# A nanobody at the helical face of an RxLR effector

The target was an RxLR effector protein from the Patescibacteria group, possibly a single domain of it: MKLGDFARKHKTLFWSTNAYDQLDERAVVEAVLNYGDWETVKELFSIIGIKRTAEVFREWTRPELSRTNYYPKITHYFRLYFDRYAH

The starting binder was a 125-residue nanobody (VHH): QVQLVESGGGSVQAGGSLRLSCAASGYTSSDFTTGWFRQAPGKEREGVAALSWSRGSTYYADSVKGRFTVSLDNAKNTVYLQMNSLKPEDTALYYCAAVDFGRYFPPLPELMDYWGQGTQVTVSA

Modelled complex:
Amino acid sequence: MKLGDFARKHKTLFWSTNAYDQLDERAVVEAVLNYGDWETVKELFSIIGIKRTAEVFREWTRPELSRTNYYPKITHYFRLYFDRYAH
Amino acid sequence: QVQLVESGGGSVQAGGSLRLSCAASGYTSSDFTTGWFRQAPGKEREGVAALSWSRGSTYYADSVKGRFTVSLDNAKNTVYLQMNSLKPEDTALYYCAAVDFGRYFPPLPELMDYWGQGTQVTVSA
Repeated sequence: MKLGDFARKHKTLFWSTNAYDQLDERAVVEAVLNYGDWETVKELFSIIGIKRTAEVFREWTRPELSRTNYYPKITHYFRLYFDRYAH
Repeated sequence: QVQLVESGGGSVQAGGSLRLSCAASGYTSSDFTTGWFRQAPGKEREGVAALSWSRGSTYYADSVKGRFTVSLDNAKNTVYLQMNSLKPEDTALYYCAAVDFGRYFPPLPELMDYWGQGTQVTVSA
């Protein structure tokens, strides 16, 4: 399944756009981790892999960044989750 | 201050059932998650099951899926863990824990803000 097809299936997570095939990987990961339920998160892992999801998340939650698109509690959770399950 | 009190632990033979309770007091956020963890001697504490109070969604570790059921009695601020078809491998000290954030499964011990003292479950062959 391509990311555009995944986004179309979960369109409630992408309420700011209808251009699903133009969503990049970063936008999809942000929406799913910020707003998705656990089943949707697992589906994302099956499509792009947990390691790749962690890489994207870590890139855009680096402490050096002055801001992030992730909610603070989401950032805290997925740092712990990926540290445990995605090296 | 939130307090969590577990009860319902005990000894049973393999194949038996137990129901654990986790009564919460001192805090009533609508965005509250309760998780059940267990720790066998010499092993790390592991997440077993969790329930979001506001969303009603549940999580189960693969090792207990289909055998354990987590539920909430909102009127009593109590979360239950119904454990069926118990195996000797389920023997552990069981803890309930909670966090003021209603979205996370699987539950992670590092995330939990509040912990009970634990209740022992012993399953004999």

The site was a largely helical surface on which the target's W38, I74, Y77, L80 and Y81 offered aromatic and aliphatic side chains, with K73 and R84 adding positive charge. The nanobody approached it mainly through CDR3, assisted by Y59 in CDR2. Residues are numbered sequentially along each chain, not by an antibody numbering scheme.

All structures and outcomes here were model predictions, untested by experiment. Each design was built on, and compared with, the best one up to that point, called the baseline.

## CDR3 along the target's helices

The first design combined R103->P + L111->Q. The binder's R103 had hydrogen-bonded to the backbone of target N34 and rested on I74, while L111 had lain against the target's H76, Y77 and L80. Predicted affinity rose, and this became the baseline. P103 met target I74 and Y77, and Q111 kept only Y77. The binder's D113 gained a salt bridge to target K73, which F101 no longer touched. Proline may have stiffened the loop, or glutamine may have suited a partly exposed spot, but their effects could not be separated.

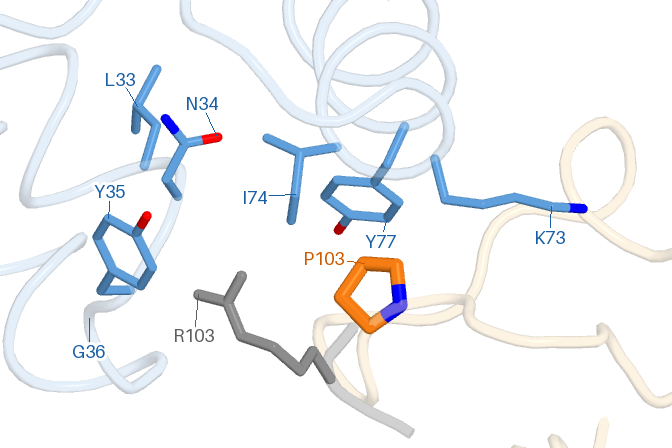
R103->P near target N34, I74 and Y77, with the old side chain gray, the new one orange and the target's residues blue. These views use one predicted model apiece and draw its polar contacts as dashes; only those that persist from model to model count as bonds in the text.

Next came D100->W + P106->L. In this baseline D100 only grazed target K73, whereas P106 sat against target W38 and hydrogen-bonded through its backbone to Y77. Computed binding went down sharply. No reliable pose emerged, so the new contacts could not be read. Adding bulk while removing proline's constraint may have disrupted the loop.

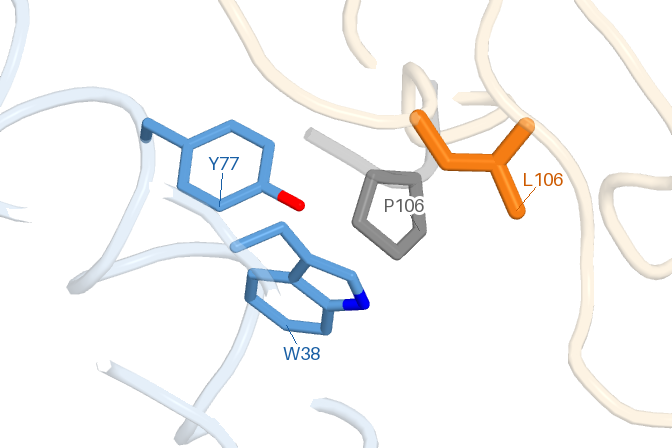
P106->L beside target W38 and Y77.

Y104->A shortened a CDR3 residue that had leaned on target D37 and W38 and hydrogen-bonded to the W38 backbone. The design came out ahead in the prediction and became the baseline. Alanine made only faint contact with W38, so the contacts did not explain the gain. Perhaps the tyrosine had been crowding the loop, a reminder that touching the target need not mean helping.

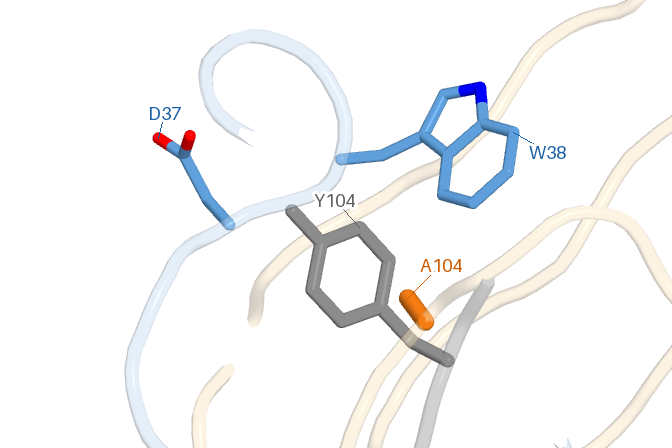
Y104->A next to target D37 and W38.

## The aromatic patch from W38 to Y81

L108->V altered the CDR3 leucine that nestled among target Y77, L80 and Y81. It was expected to reduce affinity and was dropped. Valine reached the same residues, but being shorter and branched close to the backbone, it probably filled the space less snugly.

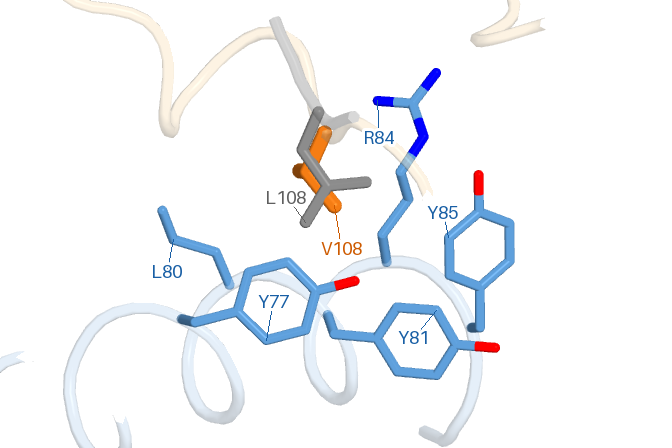
L108->V among target Y77, L80 and Y81.

F105->L changed a CDR3 ring that lay against target D37, W38, Y77 and F78. Predicted affinity fell, leaving the baseline in place. Leucine held on to the aromatic neighbors but lost D37. A broad, flat ring likely fitted this aromatic cluster better than a smaller aliphatic group.

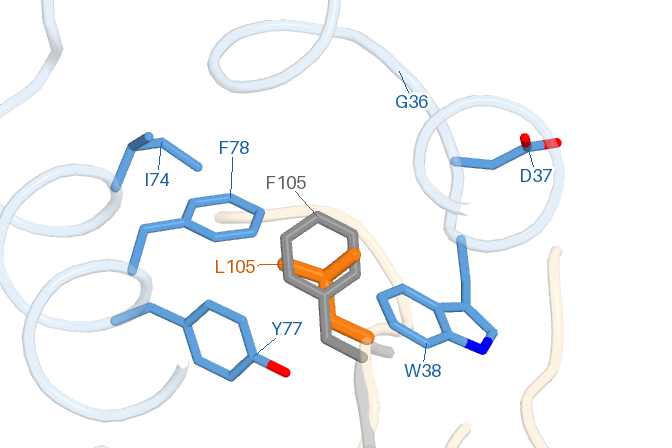
F105->L facing target D37, W38, Y77 and F78.

D100->F + F105->V paired that position with D100, which in the current baseline made both a backbone hydrogen bond and a salt bridge with target K73. The combination was predicted to be severely damaging and was discarded. F100 scarcely reached K73, and V105 retained only target W38 and Y77. Losing the charge pair and shrinking the hydrophobic contact could both have contributed.

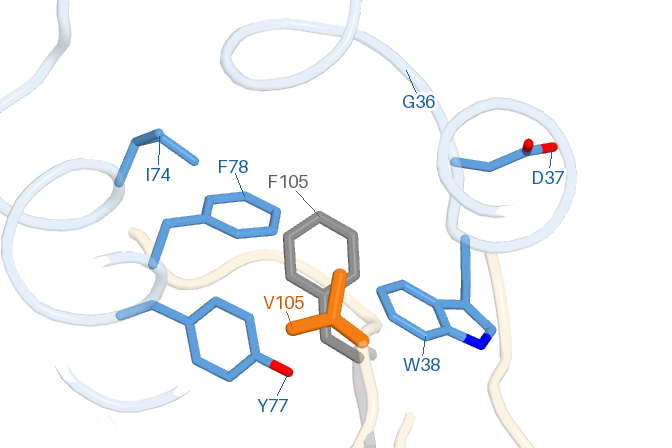
F105->V with target W38, I74, Y77 and F78.

P106->F replaced the proline that touched target W38 and bonded to Y77. This design came out far behind in the prediction and was not kept. Phenylalanine preserved both interactions and even reached target Y81 and Y85. Since the contacts did not account for the loss, a reasonable inference was that proline's compact, rigid ring held CDR3 in a favorable shape.

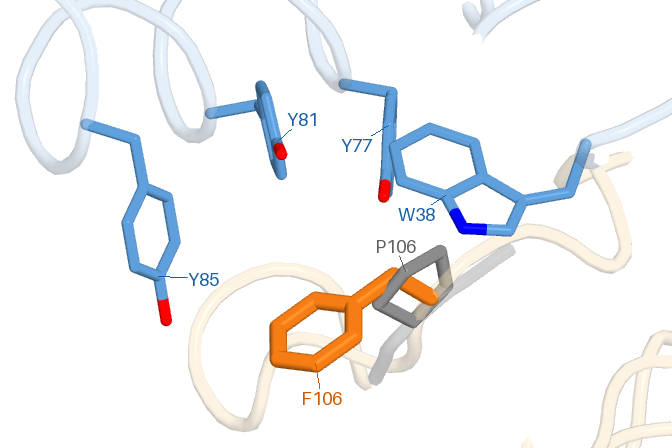
P106->F with target W38, Y77, Y81 and Y85.

In P106->I + L108->M, the same proline changed together with the leucine lying on target Y77, L80 and Y81. Computed binding dropped steeply, and the baseline stood. Both new residues kept their predecessors' partners, and the binder's R55 added a hydrogen bond to the backbone of target Y35. The contacts gave no explanation, though a looser loop or a more flexible side chain at 108 might have carried a cost.

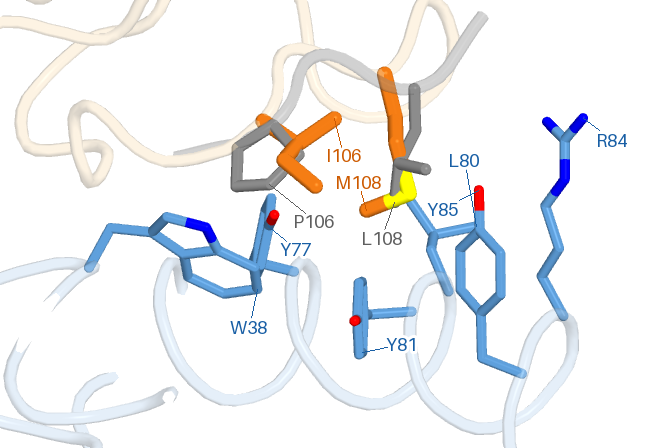
P106->I + L108->M against target W38, Y77, L80 and Y81.

L108->Y put an aromatic ring in place of that leucine, again at target Y77, L80 and Y81. It was expected to reduce affinity greatly and was set aside. Tyrosine lost L80 and picked up Y85, as though it had to lie in a different direction. With valine also unfavorable, this spot appeared to select for leucine's size and shape.

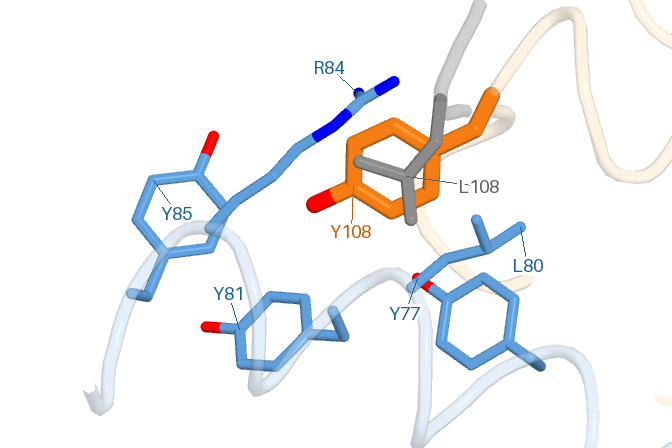
L108->Y near target Y77, L80, Y81 and Y85.

D100->P + F105->L changed the aspartate paired with target K73 and the ring resting on target D37, W38, Y77 and F78. Predicted affinity fell a long way, so neither replacement was retained. L105 touched all of the ring's partners this time, but P100 hardly met K73. Because F105->L alone had cost less, the extra damage pointed to position 100, through the lost K73 interactions or a distorted backbone.

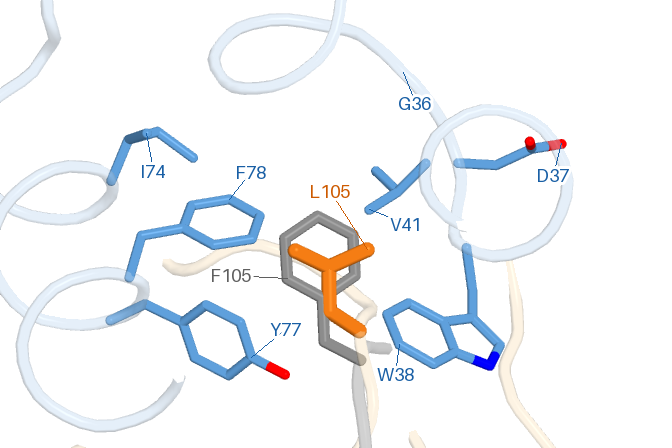
F105->L within the cluster of target W38, Y77 and F78.

## The K73 and I74 edge

F101->L + A104->F involved two CDR3 residues: F101 covered target K73, I74 and Y77, and A104 just brushed target W38. The pair was predicted to be highly damaging and went no further. L101 kept only slight contact with K73, and F104 found no stable partner. Elsewhere, the binder's Y59 left target W38, its F105 reached I74, and its E44 formed a salt bridge with R84. These changes suggested a shifted pose, possibly caused by bulk at 104.

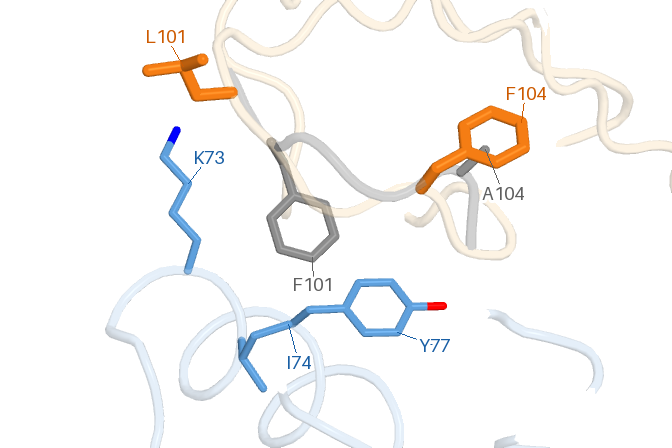
F101->L + A104->F, shown with target K73, I74 and Y77.

F101->I + A104->I changed the same ring on target K73, I74 and Y77 and the same alanine beside W38. It finished far behind the baseline in the prediction and was rejected. The isoleucines only skimmed K73 and W38, respectively. Either might have been responsible, as branching near the backbone can be awkward in a tight loop.

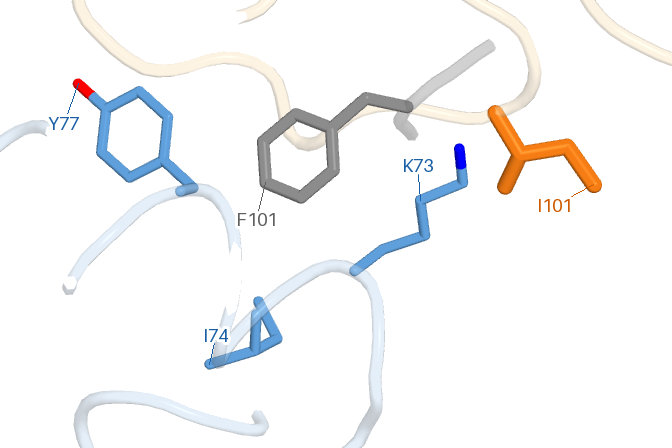
F101->I beside target K73, I74 and Y77.

F101->Q changed only the ring that contacted target K73, I74 and Y77. Computed binding stayed about level, so the baseline was unchanged. Glutamine made little contact even with K73, while the binder's framework K65 gained a salt bridge to target E39. Unless that bridge compensated, the ring contributed little, which cast suspicion on position 104 in the two preceding designs.

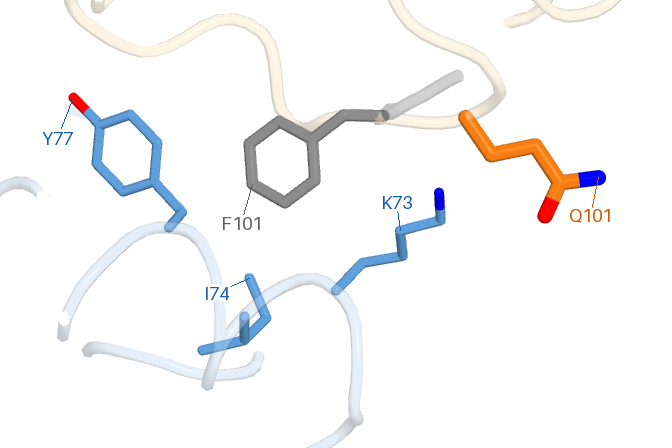
F101->Q near target K73, I74 and Y77.

F101->W enlarged the ring at the same K73, I74 and Y77 surface of the target. It was predicted to be tolerated, with no clear gain, and was not adopted. Tryptophan touched the same residues as phenylalanine. Accepting both glutamine and tryptophan suggested a forgiving position at the rim of the interface.

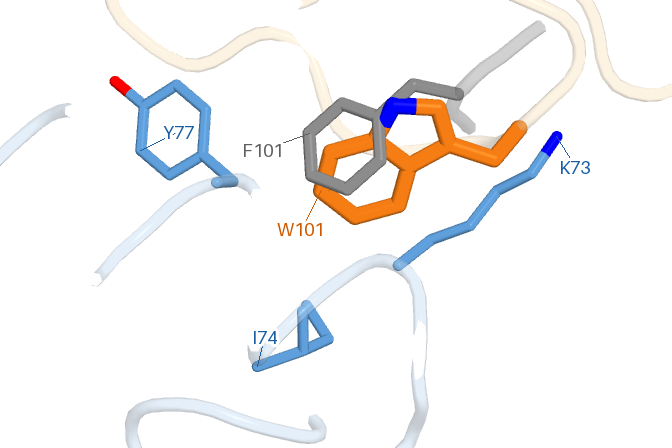
F101->W against target K73, I74 and Y77.

## Around W38 and the neighboring loop

F105->M offered a flexible chain in place of the ring on target D37, W38, Y77 and F78. Predicted affinity fell, and phenylalanine stayed. Methionine lost D37 but kept the aromatic partners, and the salt bridge from binder K65 to target E39 appeared again. Like leucine, methionine probably could not reproduce the ring's fit.

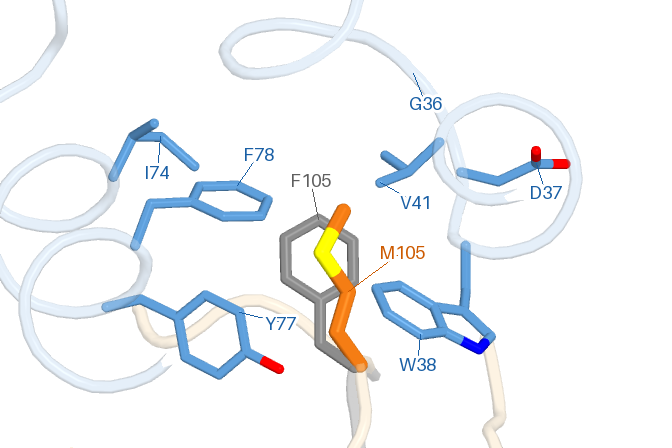
F105->M among target D37, W38, Y77 and F78.

Y59->I changed the CDR2 tyrosine that lay on target W38. The prediction was essentially unchanged, and the baseline was kept. Isoleucine also touched W38, suggesting that a hydrophobic contact sufficed here without a ring or hydroxyl.

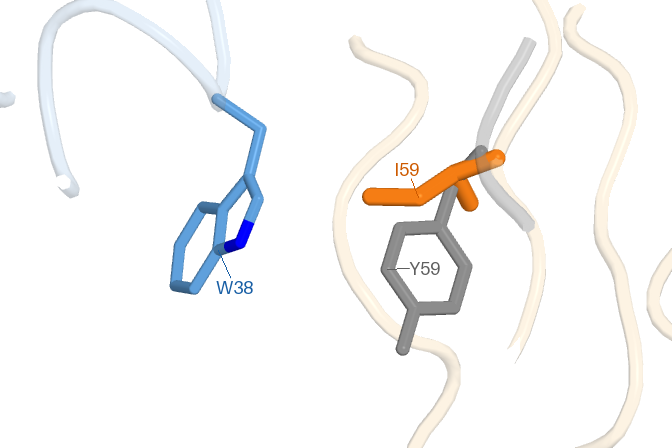
Y59->I beside target W38.

T28->I + A104->D combined a CDR1 position that had no lasting target contact with the alanine at the fringe of target W38. Computed binding went down, and the pair was left out. I28 remained clear of the target, and D104 only grazed W38. The binder's Y59 lost W38, while its E44, R45 and P109 gained interactions with target R84, hinting at a tilted pose. A negative charge near target D37 may have been unfavorable, although the aspartate was not tested alone.

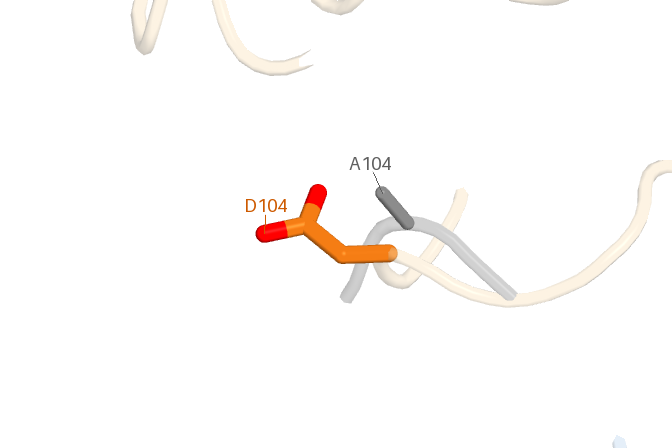
A104->D, with no target residue close enough to be drawn.

T28->I + P103->R joined the same noncontacting CDR1 position with a proline that by now only brushed target I74. The design was expected to enhance affinity and became the baseline. The restored R103 hydrogen-bonded to the backbones of target N34 and G36 and lay against Y35, and the binder's D31 gained a salt bridge to target K73. Arginine's long reach and hydrogen-bond donors suit exposed backbone carbonyls, making it a plausible source of the gain. I28 still made no steady contact, but an indirect effect on CDR1 could not be excluded.

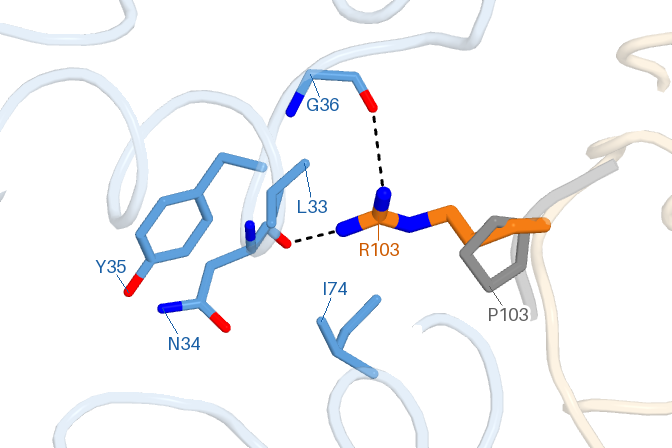
P103->R alongside target N34, Y35 and G36.

## What the target asked of a binder

The best design overall carried T28->I + Y104->A + L111->Q, with arginine back at 103. It came out far ahead of the start in the prediction, with a confidently modelled interface.

Its sequence was: QVQLVESGGGSVQAGGSLRLSCAASGYISSDFTTGWFRQAPGKEREGVAALSWSRGSTYYADSVKGRFTVSLDNAKNTVYLQMNSLKPEDTALYYCAAVDFGRAFPPLPEQMDYWGQGTQVTVSA

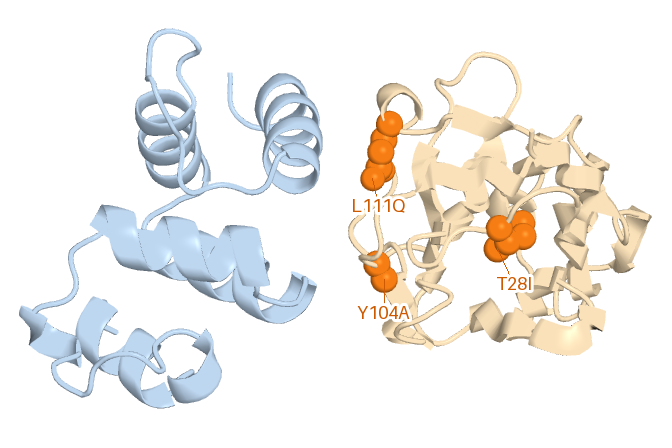
The whole final complex, with the target pale blue, the binder pale orange and the side chains that differ from the start as orange spheres.

The predictions favored a closely fitted CDR3 core: phenylalanine at 105 against target W38, Y77 and F78, proline at 106 beside W38 and Y77, and leucine at 108 among Y77, L80 and Y81. Every design that altered one of these came out behind, even when it kept the same partners.

Around that core, the favored design placed polar groups opposite complementary ones. The binder's D31 and D100 met target K73, E110 paired with target R84, and R103 reached the target backbone at N34 and G36. Glutamine served at 111, though its contribution was never isolated, while 59 and 101 tolerated different side chains without predicted gain.

The predictions favored a small residue at 104, and they argued against adding bulk or negative charge there, giving up the aspartate at 100, or reshaping the core merely to reach more of the target.